# Substitutions in a minibinder against an Azonexaceae nucleotidyltransferase family protein

The target was a nucleotidyltransferase family protein from Azonexaceae, or possibly one domain of it.

Target sequence: MKAPSERVAYGLPLSDLKRILAVLAQEPAIRRVILFGSRAKWNFRNGSDIDLCLEAPALDPGKVSRLASDLDDLLLPWKIDLILRHEIQHPGLVDHIQRVGIPLVIGMAAAQ

Starting binder sequence: SPMSAEEVRRNLAEIKETYEEVLRRIEEKGLASDEDFQEFGEIINALMVLLEEVPEDAPEERRELEELIEDLHKSARREAEKKRGRSQ

All structures and effects described here came from computation, and none was measured by experiment.

## The target's W42 and N43

The first mutant carried R84T in helix 3 of the binder, where the arginine only grazed the target's N43. For binding to the target, the substitution was predicted to be inconsequential, so the starting design remained the parent, meaning the best design so far and the basis for the next mutant. The threonine mutant could not be placed reliably on the target, which left its contacts uncertain. The arginine may have had little to lose.

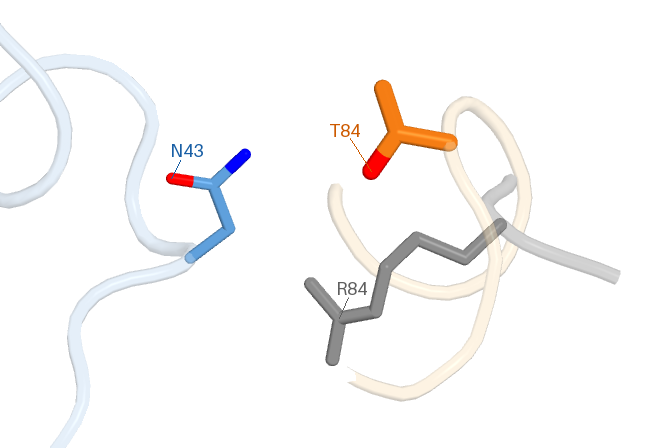
R84T beside the target's N43, with the old side chain in gray, the new one in orange and target residues in blue. In every panel, a dashed line is a polar contact in that particular model; only those that persist from model to model count as bonds in the text.

A80G removed a methyl group in binder helix 3 that rested against the target's W42. The predictions had the binder holding the target much more tightly, and this mutant became the parent. G80 made only faint contact with the target's K41 and W42. Elsewhere, hydrogen bonds disappeared from binder Q38 to target Q98 and from binder G41 and N45 to target Y10. These contacts did not explain the gain, but the methyl may have crowded the bulky tryptophan.

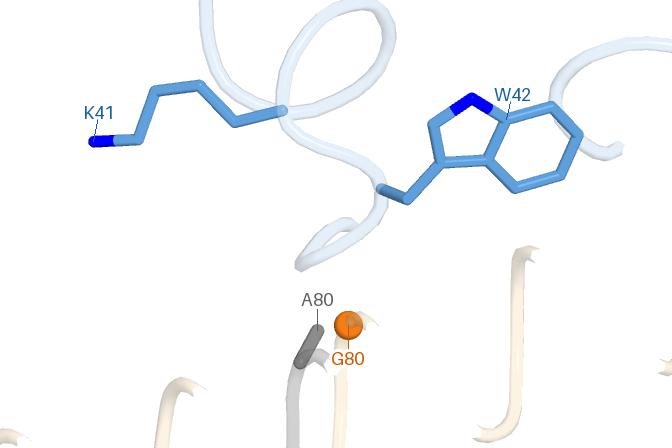
A80G beside the target's K41 and W42.

## Polar contacts at the target's R99–G101 and R7

Q38I, in binder helix 2, replaced a glutamine that hydrogen-bonded to the backbone of the target's R99 and G101 and lay against V100. Relative to the parent, it was likely very detrimental to binding, and it was dropped. No dependable bound structure emerged. A short, branched, nonpolar side chain was probably a poor match for exposed backbone groups.

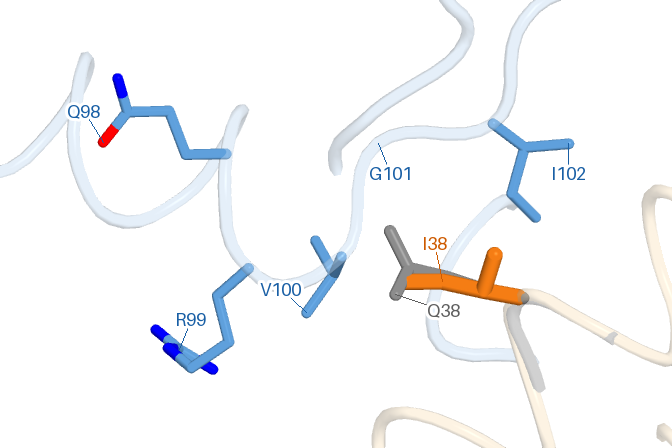
Q38I laid onto the parent's pose, near the target's Q98 to I102.

E66Q took the charge from a glutamate in binder helix 3 that lay along the target's R7 and formed a salt bridge with it. As far as predicted binding went, this was severely detrimental, and E66 stayed. The mutant's position on the target was unresolved. Because glutamine has nearly the shape of glutamate, the missing negative charge was the likeliest cause.

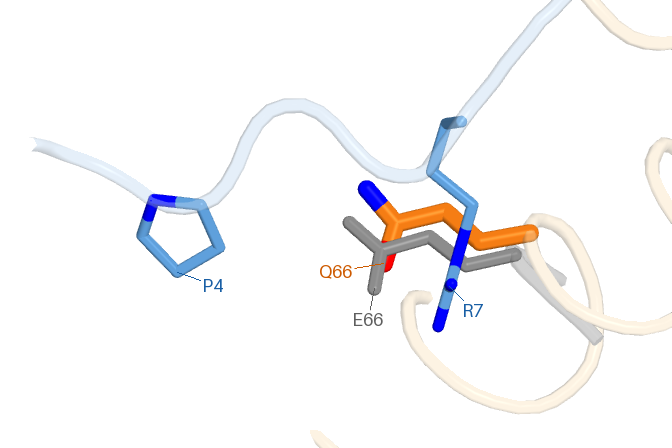
E66Q with the target's P4 and R7.

## The surface from the target's Y10 and W42 to K18

I44M changed an isoleucine in binder helix 2 that touched the target's Y10 and W42. Predicted affinity after the substitution was greatly reduced, and the parent was retained. M44 reached the target's A9 and Y10 but left W42. Binder F37, Q38 and F40 gained contacts with target K41, R99 and W42, respectively, while binder N45 lost target V105. The flexible, unbranched methionine perhaps filled the space between the two aromatic rings less well.

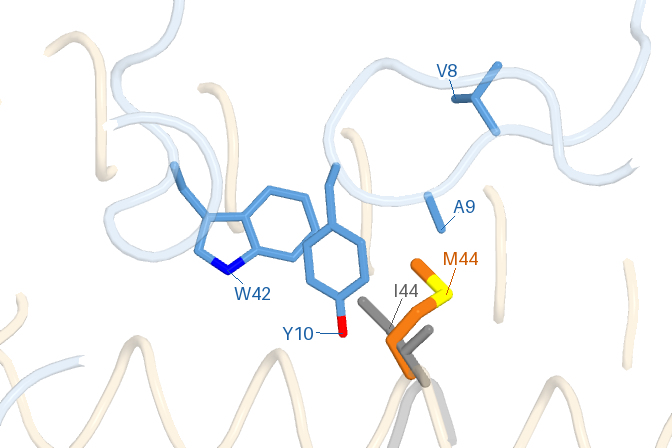
I44M among the target's V8, A9, Y10 and W42.

The next mutant combined F37E in binder helix 2 with R62V and A76V in helix 3. F37 and A76 both leaned on the target's W42, while R62 had no consistent partner on the target. The computed verdict on binding was much worse, and all three were discarded. No trustworthy complex was obtained. Either a charge or extra bulk beside the tryptophan could have hurt, but no single substitution could be blamed.

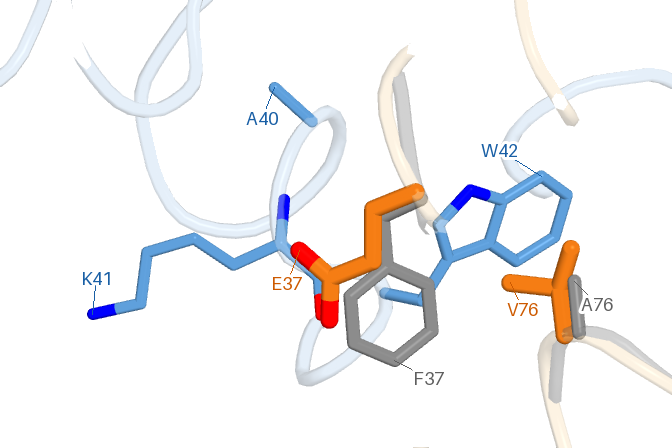
F37E and A76V laid onto the parent's pose, near the target's A40, K41 and W42.

E52D shortened a glutamate in binder helix 2 that formed a salt bridge with the target's K18 and touched M108. For binding to the target, it was predicted to be beneficial, and the mutant became the parent. D52 kept the salt bridge and gave up M108, while binder R77 gained contact with target W42. The shorter acid may have paired with the lysine at a lower cost in side-chain freedom.

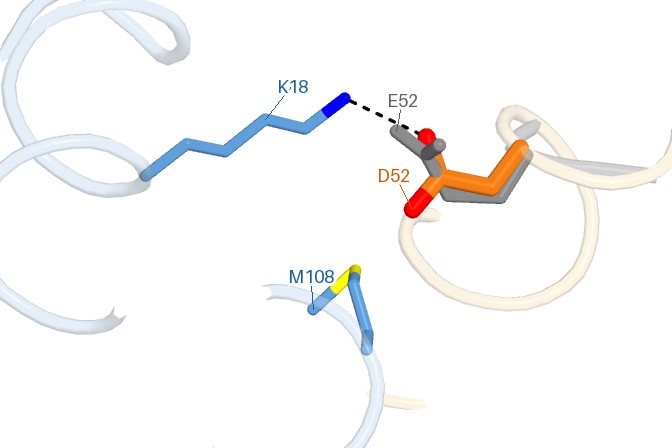
E52D with the target's K18 and M108.

F37L, M48I and H73Q were then made together. In binder helix 2, F37 touched the target's W42, and M48 touched L14, L17 and K18. In helix 3, H73 contacted the target's V8, A9 and W42 and hydrogen-bonded to the backbone of G11. In the predictions, the trio left the binder gripping the target more tightly, and all three were carried forward.

L37 stayed against the target's W42 and added a hydrogen bond to it through its own backbone. I48 settled on target L14 and M108, and Q73 hydrogen-bonded to the backbone of target V8 and Y10 while still touching W42. Binder Q38 regained its bond to target Q98 and contacted R99, and binder G41 regained its bond to Y10. However, binder I44 lost target Y10, and binder N45 lost V105. Better pairing with the target's backbone may have helped, though the credit could not be divided among the substitutions.

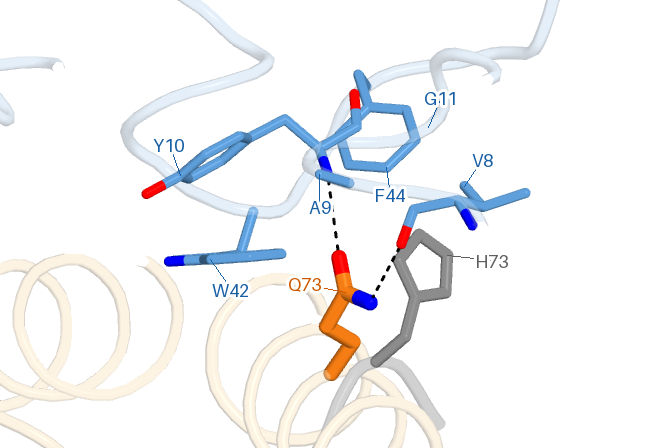
H73Q with the target's V8 to G11, W42 and F44.

## The target's K41–R45 loop

R84E reversed the charge of a binder arginine that, in this parent, touched the target's N43 and sat near the like charge of the target's R45. It was likely neutral for binding relative to the parent and was not kept. E84 touched the target's N43 and hydrogen-bonded to it. With arginine, threonine and glutamate all faring alike, this position seemed to contribute little.

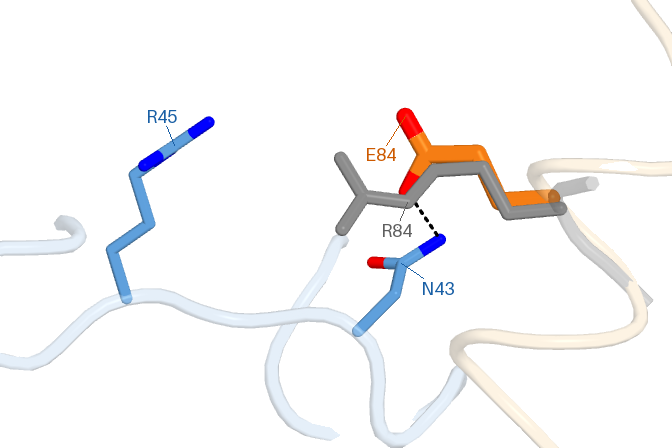
R84E beside the target's N43 and R45.

L37Q put an amide in place of the binder leucine that lay against the target's W42 and bonded to it through the backbone. As far as modelled binding went, the substitution was detrimental, so L37 remained. Q37 preserved both interactions and added a hydrogen bond to the backbone of target K41, while binder E81 lost target N43. The extra bond apparently did not pay for removing a hydrophobic surface from beside the tryptophan.

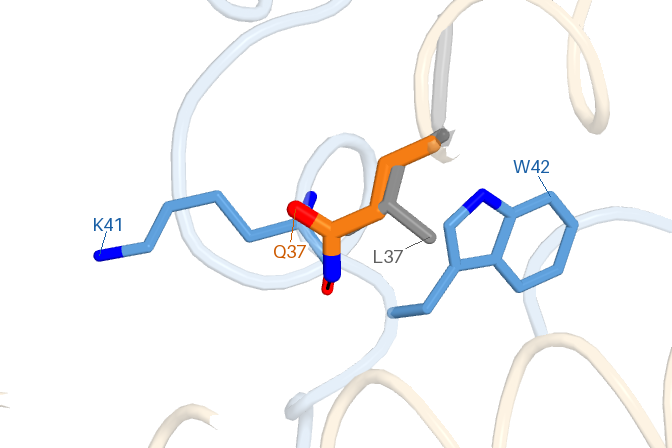
L37Q beside the target's K41 and W42.

E81N replaced a glutamate in binder helix 3 that rested on the target's N43. Expected affinity was essentially unchanged, and the parent stood. N81 only brushed the target's W42 and N43, suggesting that neither the charge nor the reach of the glutamate mattered much.

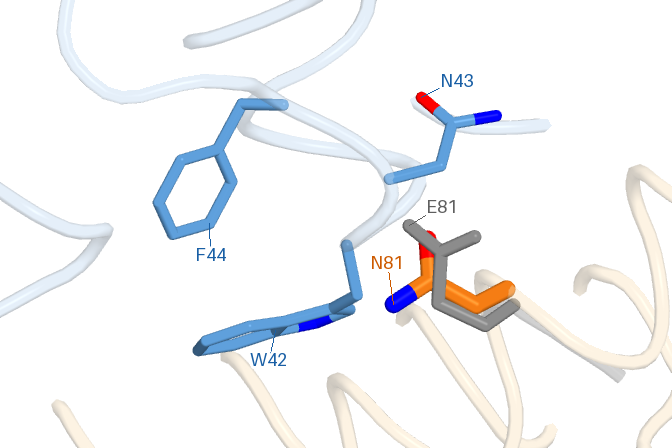
E81N near the target's W42, N43 and F44.

## Around the target's Y10 and W42

N45D altered an asparagine in binder helix 2 that hydrogen-bonded to the target's Y10 and the backbone of P103 and also touched M108. The verdict on predicted binding was far worse, and N45 was retained. The mutant had no well-defined binding mode. Aspartate lacks the amide NH₂ that can donate to a backbone carbonyl, and it would bring a charge to a largely nonpolar surface. Either could account for the loss.

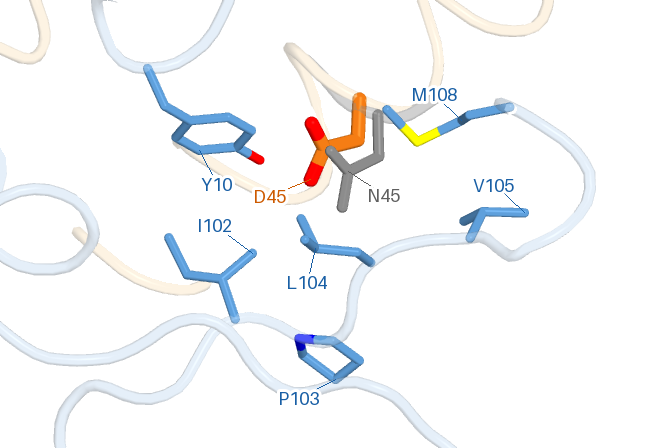
N45D laid onto the parent's pose, with the target's Y10, I102 to V105 and M108.

G80A restored the methyl group at binder position 80, where glycine merely skimmed the target's K41, W42 and N43. For binding to the target, this was computed to be harmful, and glycine stayed. A80 again met the target's W42, but binder L37 lost both its contact and its hydrogen bond with that residue, and binder E81 lost target N43. This supported the inference that even a methyl here kept the tryptophan's loop from seating well.

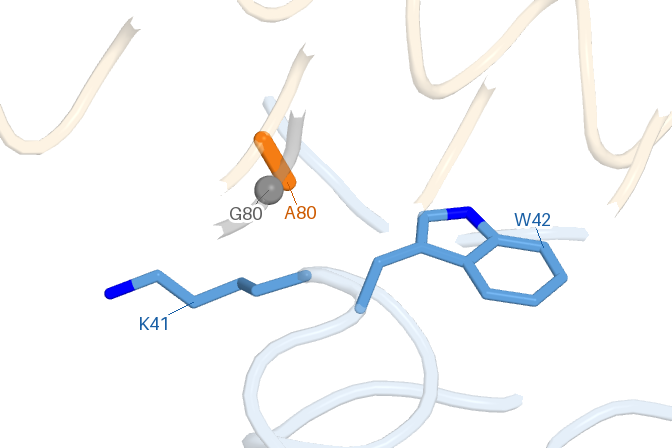
G80A beside the target's K41 and W42.

I44L moved the branch point of a binder side chain that, in this parent, touched only the target's W42. Going by the predictions, it left the binder attached more tightly, and the mutant became the parent. L44 spanned the target's A9, Y10 and W42, and binder F40 also came against W42. Leucine appeared to cover both aromatic rings, whereas isoleucine had slipped off one and methionine off the other. Shape therefore seemed to matter as well as hydrophobicity.

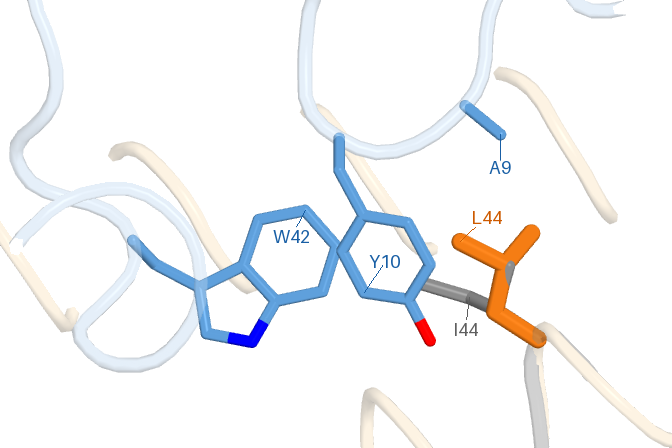
I44L among the target's A9, Y10 and W42.

## The target's F44, Q98–G101 and L14

R77Q replaced an arginine in binder helix 3 that lay against the target's W42 and F44 and hydrogen-bonded to the F44 backbone. Compared with the parent, it was likely neutral for binding and was not adopted. Q77 kept only the side-chain contact with target F44. Binder L37 gained target K41, while binder Q38 lost its bonds to target Q98 and R99 and its contact with R99. These interactions were apparently dispensable or offset by the shift.

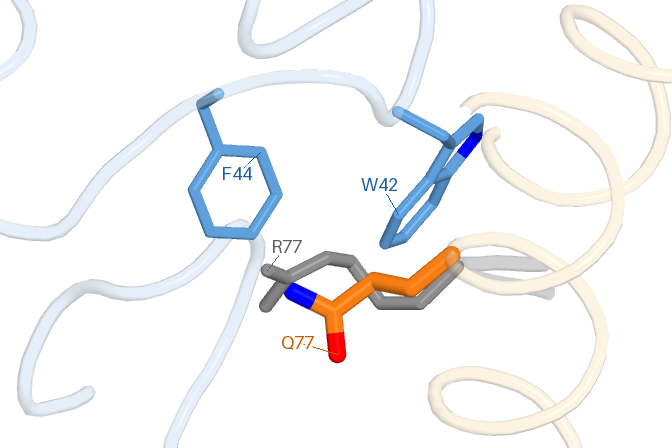
R77Q beside the target's W42 and F44.

Q38R exchanged the binder glutamine that hydrogen-bonded to the backbone of the target's Q98, R99 and G101 and touched R99 and V100. As far as computed binding went, the substitution was neutral, and Q38 remained. R38 simply lay against target G101, and binder L37 gained target K41. The glutamine's hydrogen bonds thus seemed optional, and the earlier loss with isoleucine more probably reflected its branched shape or nonpolar character.

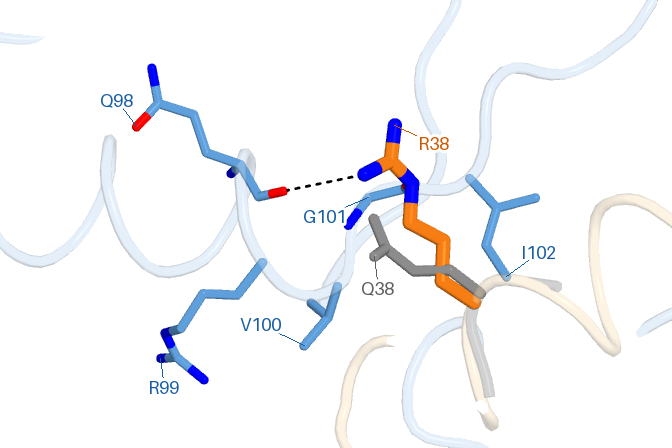
Q38R near the target's Q98 to I102.

Another mutant joined I48V in binder helix 2 with G80L and E81D in helix 3. I48 touched the target's L14 and M108, G80 lay just within reach of K41 to N43, and E81 touched N43. Predicted affinity was sharply reduced, and none of the three was kept. The complex could not be modelled with confidence. Given the results with alanine, crowding by L80 was a plausible cause, but the substitutions were not tested separately.

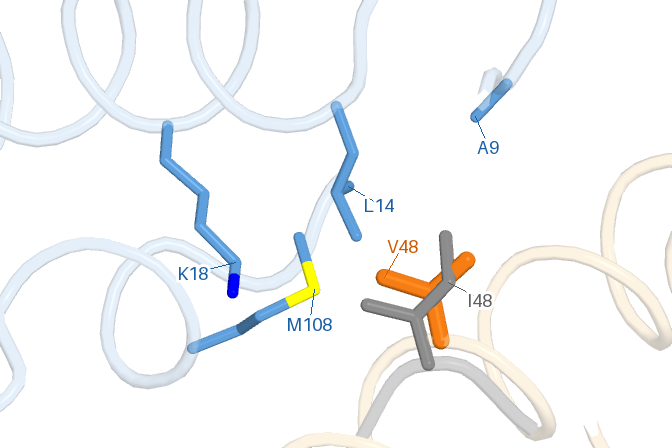
I48V with the target's A9, L14, K18 and M108.

## What the target wants from a binder

The best design overall carried F37L, I44L, M48I, E52D, H73Q and A80G. Its interface was modelled with confidence, and it was predicted to bind far better than the starting design.

Final binder sequence: SPMSAEEVRRNLAEIKETYEEVLRRIEEKGLASDEDLQEFGEILNALIVLLDEVPEDAPEERRELEELIEDLQKSARREGEKKRGRSQ

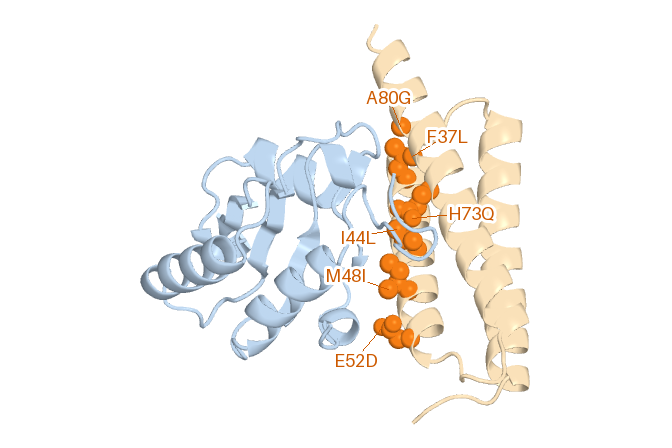
The final complex, with the target in pale blue, the binder in pale orange and the side chains that differ from the start as orange spheres.

The predictions favored a close, mainly hydrophobic fit around the target's W42 and Y10. That meant leucine at binder position 44, leucine over glutamine at 37, and glycine at 80, probably to leave the tryptophan room. Binder I48, against target L14 and M108, and Q73, bonded to the backbone of target V8 and Y10, belonged to the favored design, although they were introduced only together with L37.

Among the polar contacts, the predictions favored a neutral amide at binder position 45, facing target Y10 and P103. They also favored acids opposite two of the target's basic residues: glutamate at binder position 66 for R7, and aspartate over glutamate at 52 for K18. Binder position 38 accepted a long polar side chain, either glutamine or arginine, while positions 77, 81 and 84 tolerated the single substitutions tried.

The changes to avoid, on these predictions, were isoleucine at binder position 38, methionine at 44, a negative charge at 45, loss of the charge at 66 and added bulk at 80.